The starting design is a 94-residue minibinder set against the protein component of ribonuclease P from Tannerella. Every structure and binding effect described here is computed, and none is measured.

Target sequence: MTTGETKNQLPKRERLYLKRDLERLFASGQSFIAYPLRVVYCSEPATDRAPGVAILASAPKRRVRHAVDRNRIKRLIREAYRTRKTPLTERCALHGRYLHIGFMYVGNDLPTHAAIEKAMHKAVSQILQKTT

Starting design: MEIKEFKTYSEAADYLKEMKKEVKESKKPKKALVTLGVKGGYFEINVELGAPDEDDEDAPYEKIMMQFVDDDGEKAPNEMEFSADELIELFENQ

Modelled complex:
């Protein structure tokens, strides 16, 4: 029973980390650019678990040298997702689907908060267009 | 360049940790091609670690790309880039 849990973080079920989920995303996923994010996603029927959406975020050291900055970028990505995820989670629930999304930061410098939010809006819209 | 093959995520994570340690201690850059067997193919992980410089040792060069390759040798188009710490954490959370 969950009572008064903080809403700053994605629940564990919305974090993409399981072996089978990673394998599906990389083996069968599709990708596009919503600069400064590269987005990889894979949708499948939710036959053996509850429908939903799980994500991972990456900020590679080659693009962002300092760990504090990489962690900030990943937080910006997760927060932008959290505030925009509802159309995706509702669609998945409606159609019995499980959706996995990887976000990779592909910018060369530190992004503005607004740039990440604009990219996330575009990414969510595009995933909604390309999935059912 | 080192070529390594693993069948478990834990082994690949351990190798990445040892590779980082070797580069830090030797102060020489290192490249590796790591394959990690998975259902229907393997992950191909191209690892490039730069040597720390005494004047700039908190941000040495690092490039790590992961891509799925199926049993027919076909590469999936959806590769992703990670930091070493990100990939180690991801593999250890299995």
């Amino acid at each position: 029973m969950t009572t008064g849990e903080t809403k700053n973080q994605l629940p564990k079920r919305e974090r993409l980390y399981l072996k089978r989920d990673l394998e599906r995303l990389f083996a069968s996923g599709q990708s596009f650019i919503a600069y400064p994010l590269r987005v990889v996603y894979c949708s499948e029927p939710a036959t053996d678990r509850a429908p939903g959406v799980a994500i991972l975020a990456s900020a590679p050291k080659r693009r962002v040298r300092h760990a504090v900055d990489r962690n900030r970028i990943k937080r910006l990505i997760r927060e932008a997702y959290r505030t925009r995820k509802t159309p995706l989670t509702e669609r998945c629930a409606l159609h019995g689907r499980y959706l996995h999304i990887g976000f990779m930061y592909v910018g060369n410098d530190l992004p503005t908060h607004a740039a990440i939010e604009k990219a996330m809006h575009k990414a969510v819209s595009q995933i909604l267009q390309k999935t059912t | 360049m080192e070529i390594k093959e693993f069948k478990t995520y834990s082994e690949a994570a351990d190798y990445l940790k040892e590779m980082k340690k070797e580069v830090k201690e030797s102060k020489k850059p290192k490249k590796a091609l790591v394959t990690l067997g998975v259902k229907g193919g393997y992950f191909e992980i191209n690892v490039e670690l730069g040597a720390p410089d005494e004047d700039d040792e908190d941000a040495p060069y690092e490039k790590i790309m992961m891509q799925f390759v199926d049993d027919d040798g076909e590469k999936a188009p959806n590769e992703m880039e990670f930091s070493a710490d990100e990939l180690i954490e991801l593999f250890e959370n299995q």

The binder's fourth and fifth strands gather Met66, Phe68, Met80 and Phe82 around target Phe26. On one side, binder Asp56, Glu81 and Glu86 form salt bridges with target Arg65, Arg62 and Lys74, respectively. On the other, binder Leu90 rests against target Tyr17 and Leu22. Each step makes substitutions in the incumbent, the best design so far, and is compared with it.

## Step 1: Positions 59, 61 and 66

What happens with asparagine in place of Ala59, methionine in place of Tyr61 and glutamate in place of Met66?

Prediction: The variant ranks far worse and cannot be placed confidently on the target. The original residues pack against target Arg65, Arg62 and Phe26, respectively. A charge beside that phenylalanine may be costly, but no substitution is tested alone here.

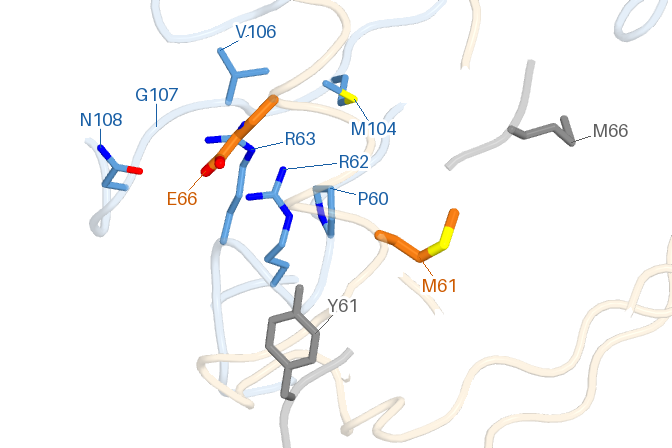
Methionine in place of Tyr61 and glutamate in place of Met66, overlaid on the earlier pose near target Pro60, Arg62 and Met104, with old side chains gray, new ones orange and target residues blue. Only one of the repeated predictions is pictured each time, with dashes for its possible hydrogen bonds; the description keeps to bonds found in a majority of the models.

## Step 2: Positions 9, 43 and 79

How does the binder fare with arginine in place of Tyr9, tyrosine in place of Phe43 and glutamine in place of Glu79?

Prediction: It is a poorer predicted binder. In the first helix, position 9 trades a hydrogen bond to target Glu23 for one to the Tyr17 backbone. Binder Tyr43 adds a bond to the target Glu23 backbone, and Gln79 keeps its backbone bond to target Arg38. The cause remains unclear.

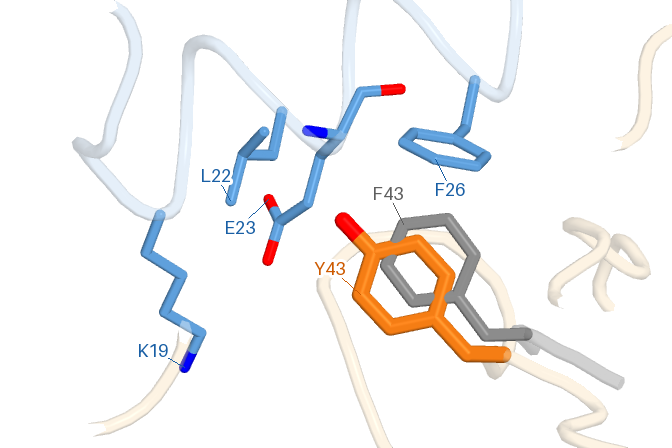
Tyrosine in place of Phe43, beside target Glu23 and Phe26.

## Step 3: Position 93

What does glutamine in place of Asn93, in the second helix, do?

Prediction: It is predicted to strengthen binding, and the variant becomes the incumbent. Asparagine only grazes target Tyr17, whereas glutamine packs against it, probably thanks to its extra methylene.

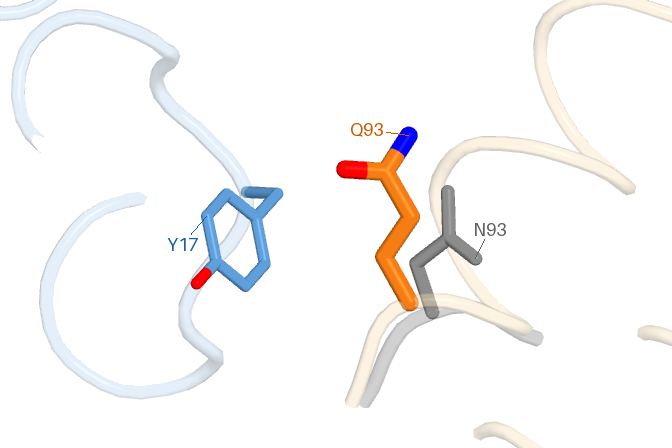
Glutamine in place of Asn93, beside target Tyr17.

## Step 4: Position 79

What follows from leucine in place of the loop residue Glu79?

Prediction: Predicted binding is weaker. The backbone hydrogen bond to target Arg38 survives, so the contacts offer no clear explanation. Leucine may give up a helpful negative charge near that arginine without adding any packing.

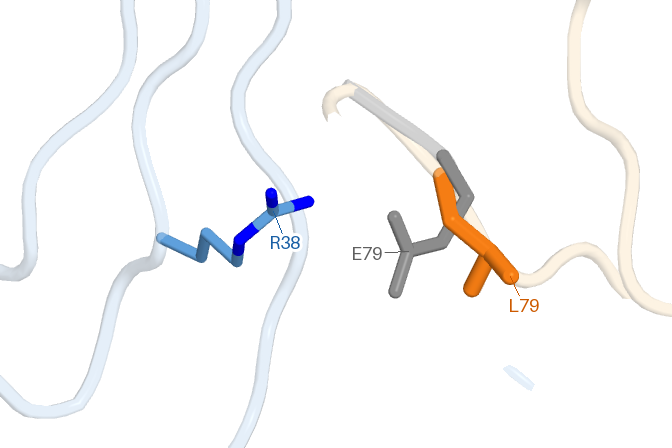
Leucine in place of Glu79, beside target Arg38.

## Step 5: Positions 63, 90 and 94

What comes of leucine in place of Lys63, tryptophan in place of Leu90 and histidine in place of Gln94?

Prediction: This is a much poorer predicted binder, with no reliable pose. In the incumbent, Lys63 lies against target Arg62, Leu90 packs against target Tyr17 and Leu22, and Gln94 hydrogen-bonds to the backbone of target Tyr17 and Lys19. Tryptophan might crowd its site, though any of the substitutions could be responsible.

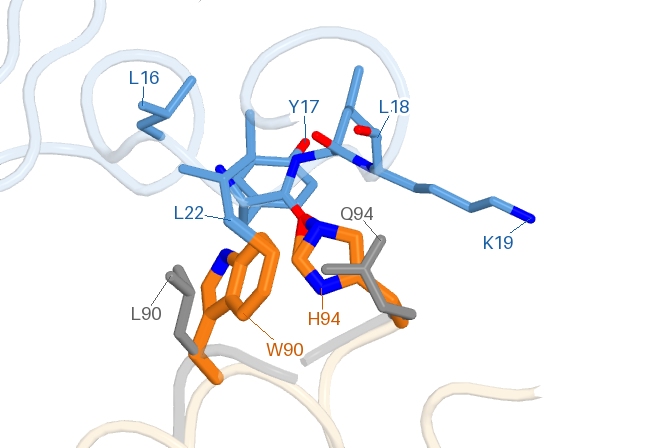
Histidine in place of Gln94 and tryptophan in place of Leu90, near target Tyr17, Lys19 and Leu22.

## Step 6: Positions 58, 61 and 76

How do glutamine in place of Asp58, isoleucine in place of Tyr61 and glycine in place of Ala76 affect the design?

Prediction: Together these loop substitutions rank worse. Position 58 exchanges a hydrogen bond to target His66 for a backbone bond to Arg65, and position 61 shifts from target Arg62 to Lys61. Position 76 stays marginal. Binder Asp56 loses its salt bridge to target Arg65, which may contribute.

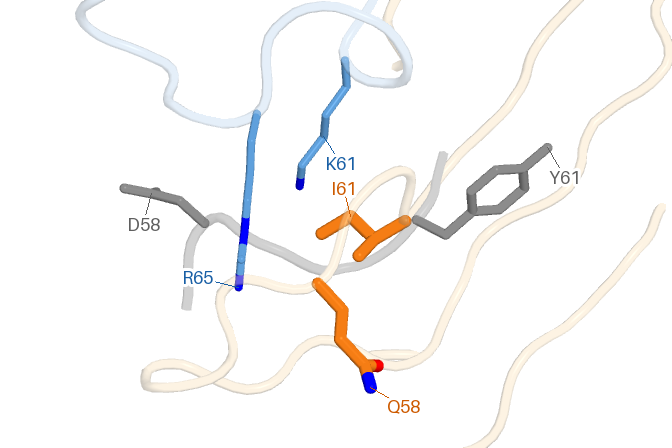
Glutamine in place of Asp58 and isoleucine in place of Tyr61, near target Lys61 and Arg65, with the old binder overlaid on the new pose.

## Step 7: Position 90

What is the effect of lysine in place of Leu90, in the second helix?

Prediction: Predicted binding is far weaker. Packing against target Tyr17 and Leu22 disappears, and the lysine sits near the like charge of target Arg78. Binder Gln93 also loses contact with target Tyr17. The site appears to need a nonpolar side chain.

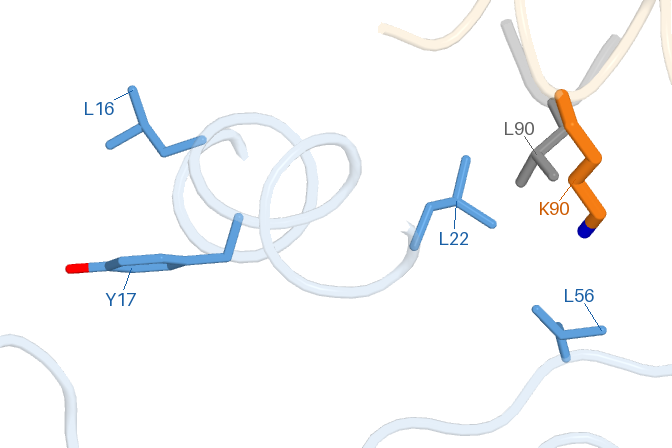
Lysine in place of Leu90, near target Tyr17 and Leu22.

## Step 8: Position 39

What happens when the charge is reversed by glutamate in place of Lys39?

Prediction: The design ranks about the same, and the incumbent stays. Either loop residue only brushes target Glu23, probably too lightly for charge to matter.

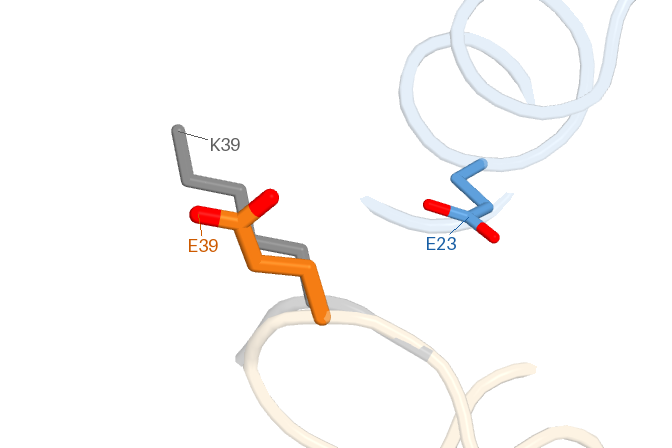
Glutamate in place of Lys39, near target Glu23.

## Step 9: Position 82

How does isoleucine in place of Phe82, on the fifth strand, fare?

Prediction: It ranks far worse. The ring packs against target Phe26, Leu56 and Ser58, while isoleucine scarcely reaches Ser58. Although still hydrophobic, the smaller, branched side chain seems to leave this space unfilled.

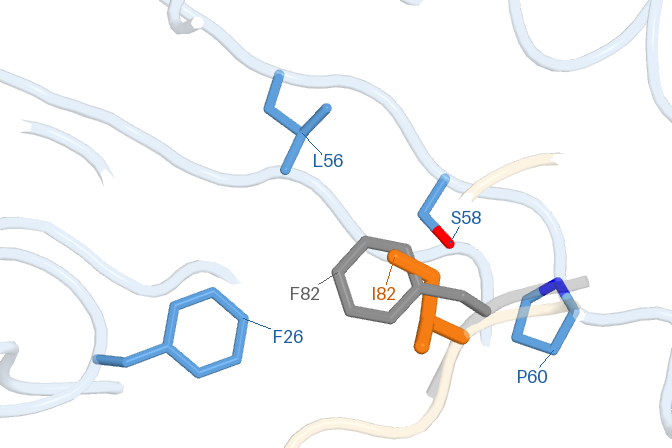
Isoleucine in place of Phe82, near target Phe26, Leu56 and Ser58.

## Step 10: Position 80

What about tryptophan in place of Met80, on the same strand?

Prediction: The substitution is predicted to weaken binding greatly. Tryptophan keeps target Phe26, Val40 and Met104 in reach but leaves Leu56 and Gly102 for Ser31 and Arg38. Binder Phe68 also loses its packing against target Phe26. The rigid ring probably cannot settle where flexible methionine does.

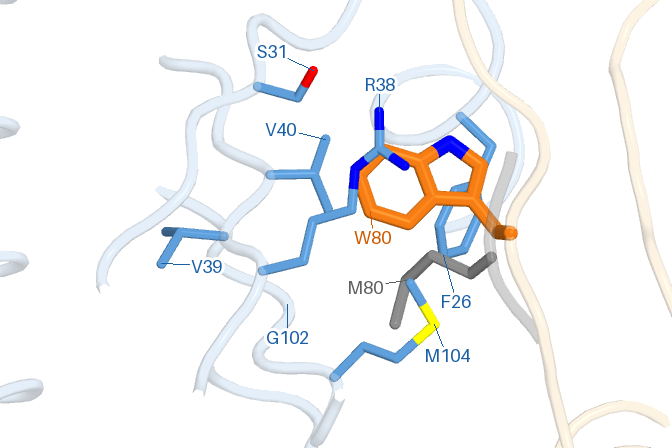
Tryptophan in place of Met80, among target Phe26, Arg38, Val40 and Met104.

## Step 11: Positions 9, 81 and 83

What results from histidine in place of Tyr9, lysine in place of Glu81 and valine in place of Ser83?

Prediction: The variant ranks far worse, and its pose is uncertain. In the incumbent, Tyr9 packs against target Lys19, Ser83 makes little contact, and Glu81 forms a salt bridge with target Arg62. Reversing that charge is a plausible cause, though not an isolated one.

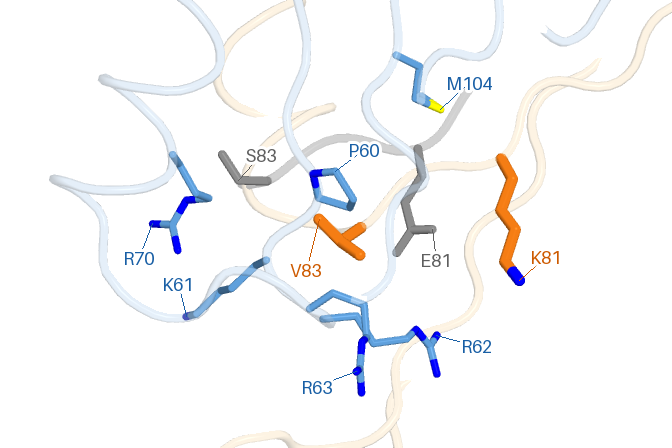
Lysine in place of Glu81 and valine in place of Ser83, near target Pro60, Lys61 and Arg62.

## Step 12: Position 86

What does aspartate in place of Glu86, in the second helix, change?

Prediction: Predicted binding is essentially unchanged, so the incumbent remains. The shorter acid loses packing against target Ser58 and a hydrogen bond to the Ala59 backbone but keeps the salt bridge to Lys74, suggesting that the charge pairing matters more.

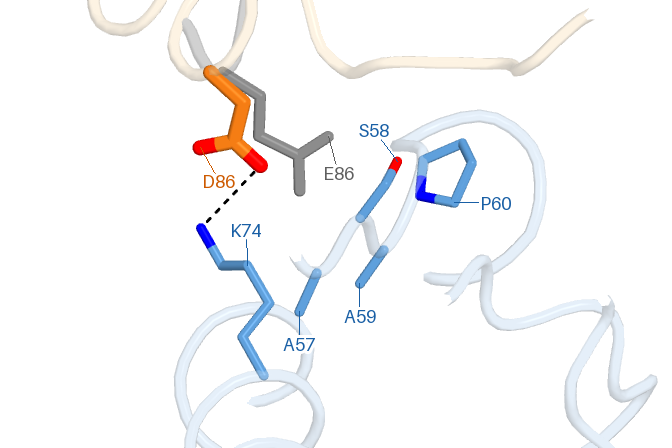
Aspartate in place of Glu86, near target Ser58, Ala59 and Lys74.

## Step 13: Position 79

How does the binder respond to tryptophan in place of Glu79?

Prediction: It is a better predicted binder and takes over as the incumbent. The backbone bond to target Arg38 persists, and the ring adds packing against Arg38 and Met104. Broad aromatic faces suit arginine, and this contact, which leucine lacks, may outweigh the lost charge.

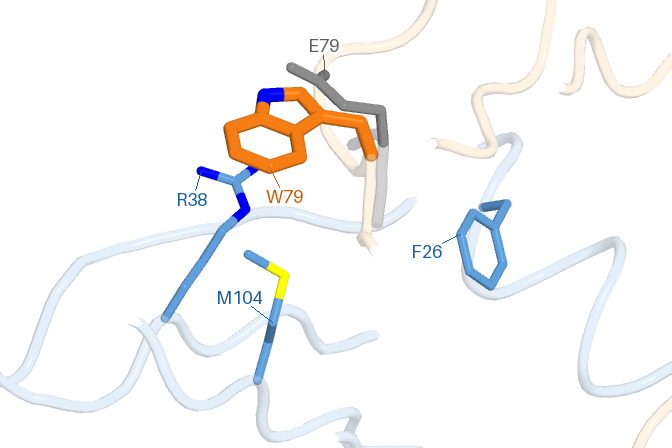
Tryptophan in place of Glu79, near target Arg38 and Met104.

## Step 14: Positions 60, 68 and 78

What follows from alanine in place of Pro60, tyrosine in place of Phe68 and alanine in place of Asn78?

Prediction: The variant ranks better, and all three substitutions carry forward. Binder Tyr68 keeps the packing against target Phe26 and Ala27. Ala78 gives up hydrogen bonds to the target backbone but still packs against Phe26, Gly29 and Val40. Binder Ala60 loses a backbone bond to target Lys61, while binder Ala59 gains contact with target Arg65. These contacts do not readily explain the gain.

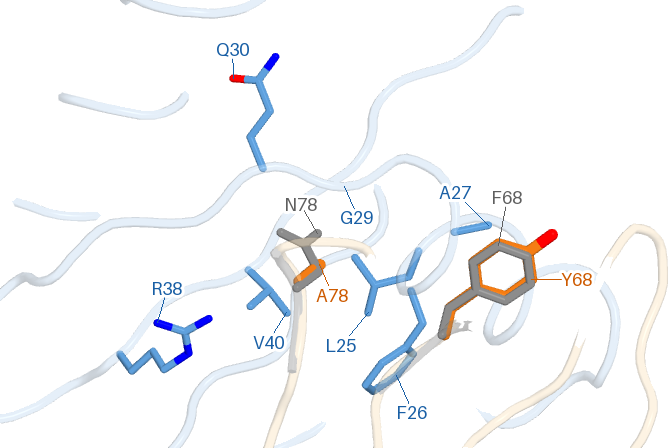
Alanine in place of Asn78 and tyrosine in place of Phe68, near target Phe26, Ala27 and Gly29.

## Step 15: Position 66

What is the effect of leucine in place of Met66, on the fourth strand?

Prediction: The ranking hardly moves, and the incumbent keeps methionine. Both residues pack against target Phe26, so a similarly sized hydrophobic side chain seems sufficient.

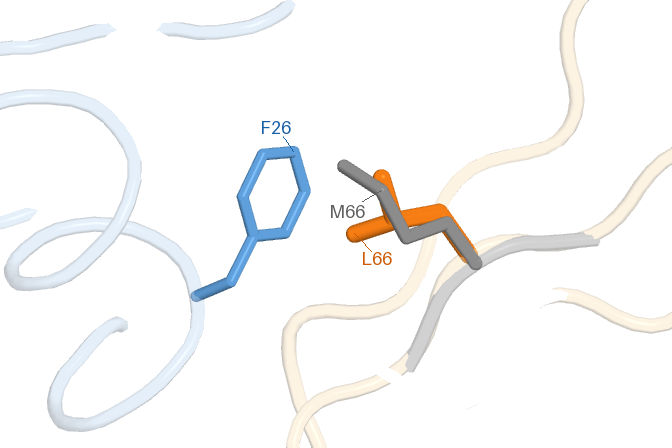
Leucine in place of Met66, beside target Phe26.

## Step 16: Position 43

How does isoleucine in place of Phe43, on the third strand, compare?

Prediction: It ranks level with the incumbent and is not kept. Packing against target Glu23 and Phe26 dwindles to a light touch, while binder Tyr9 gains packing against target Glu23. The ring appears dispensable.

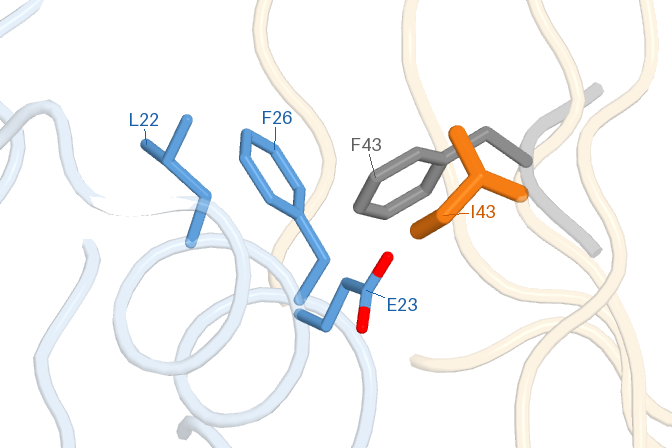
Isoleucine in place of Phe43, near target Glu23 and Phe26.

## Step 17: Position 77

What happens with leucine in place of the loop residue Pro77?

Prediction: Predicted binding stays much the same, and proline remains. Both residues hydrogen-bond to target Arg38 through their backbone, which probably makes the side chain secondary.

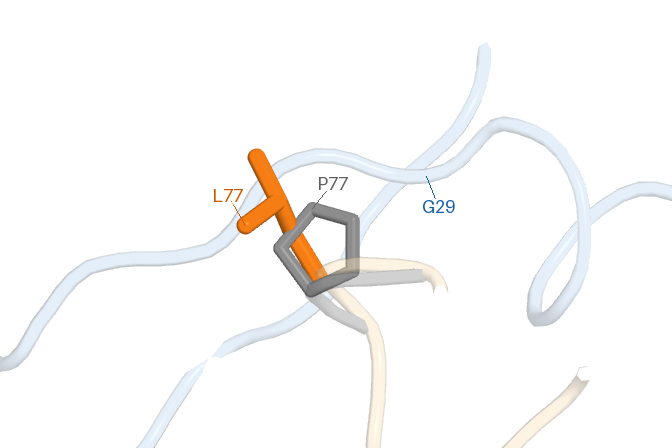
Leucine in place of Pro77, near target Gly29.

## Step 18: Position 58

What does glutamine in place of Asp58 do on its own?

Prediction: The variant ranks about the same and is not adopted. The backbone bond to target Lys61 holds with either residue. This hints that the other substitutions drive the loss in step 6, although the incumbent has since changed.

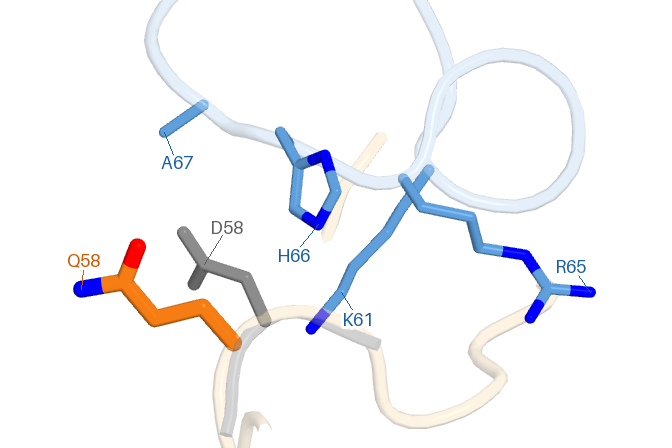
Glutamine in place of Asp58, near target Lys61, Arg65 and His66.

## What the target wants

The best design, from step 14, carries Ala60, Tyr68, Ala78, Trp79 and Gln93. It is a far better predicted binder than the start, with a confidently modelled interface.

Final design: MEIKEFKTYSEAADYLKEMKKEVKESKKPKKALVTLGVKGGYFEINVELGAPDEDDEDAAYEKIMMQYVDDDGEKAPAWMEFSADELIELFEQQ

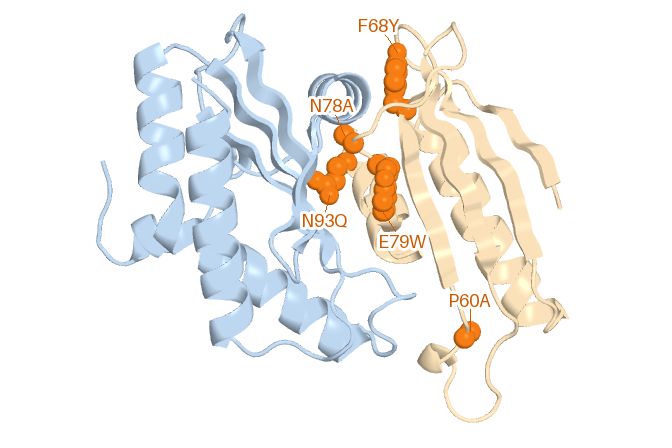
The final complex, with the target pale blue, the binder pale orange and side chains that differ from the start as orange spheres.

The predictions favor a closely fitted hydrophobic core around target Phe26, with flexible methionine at binder position 80 and an aromatic ring at 82, supported by methionine or leucine at 66 and an aromatic residue at 68. They also favor leucine at binder position 90 against target Tyr17 and Leu22. At the edges, reach appears to pay: tryptophan at 79 covers target Arg38 and Met104, and glutamine at 93 meets target Tyr17.

Acidic side chains seem suited to the target's basic flank. Either acid serves at binder position 86 opposite target Lys74, while the case for Asp56 and Glu81 rests on grouped substitutions. Binder positions 39, 43, 58 and 77 tolerate the single substitutions tried. The predictions argue against extra bulk at 80, a smaller branched residue at 82, a positive charge at 90 and leucine at 79.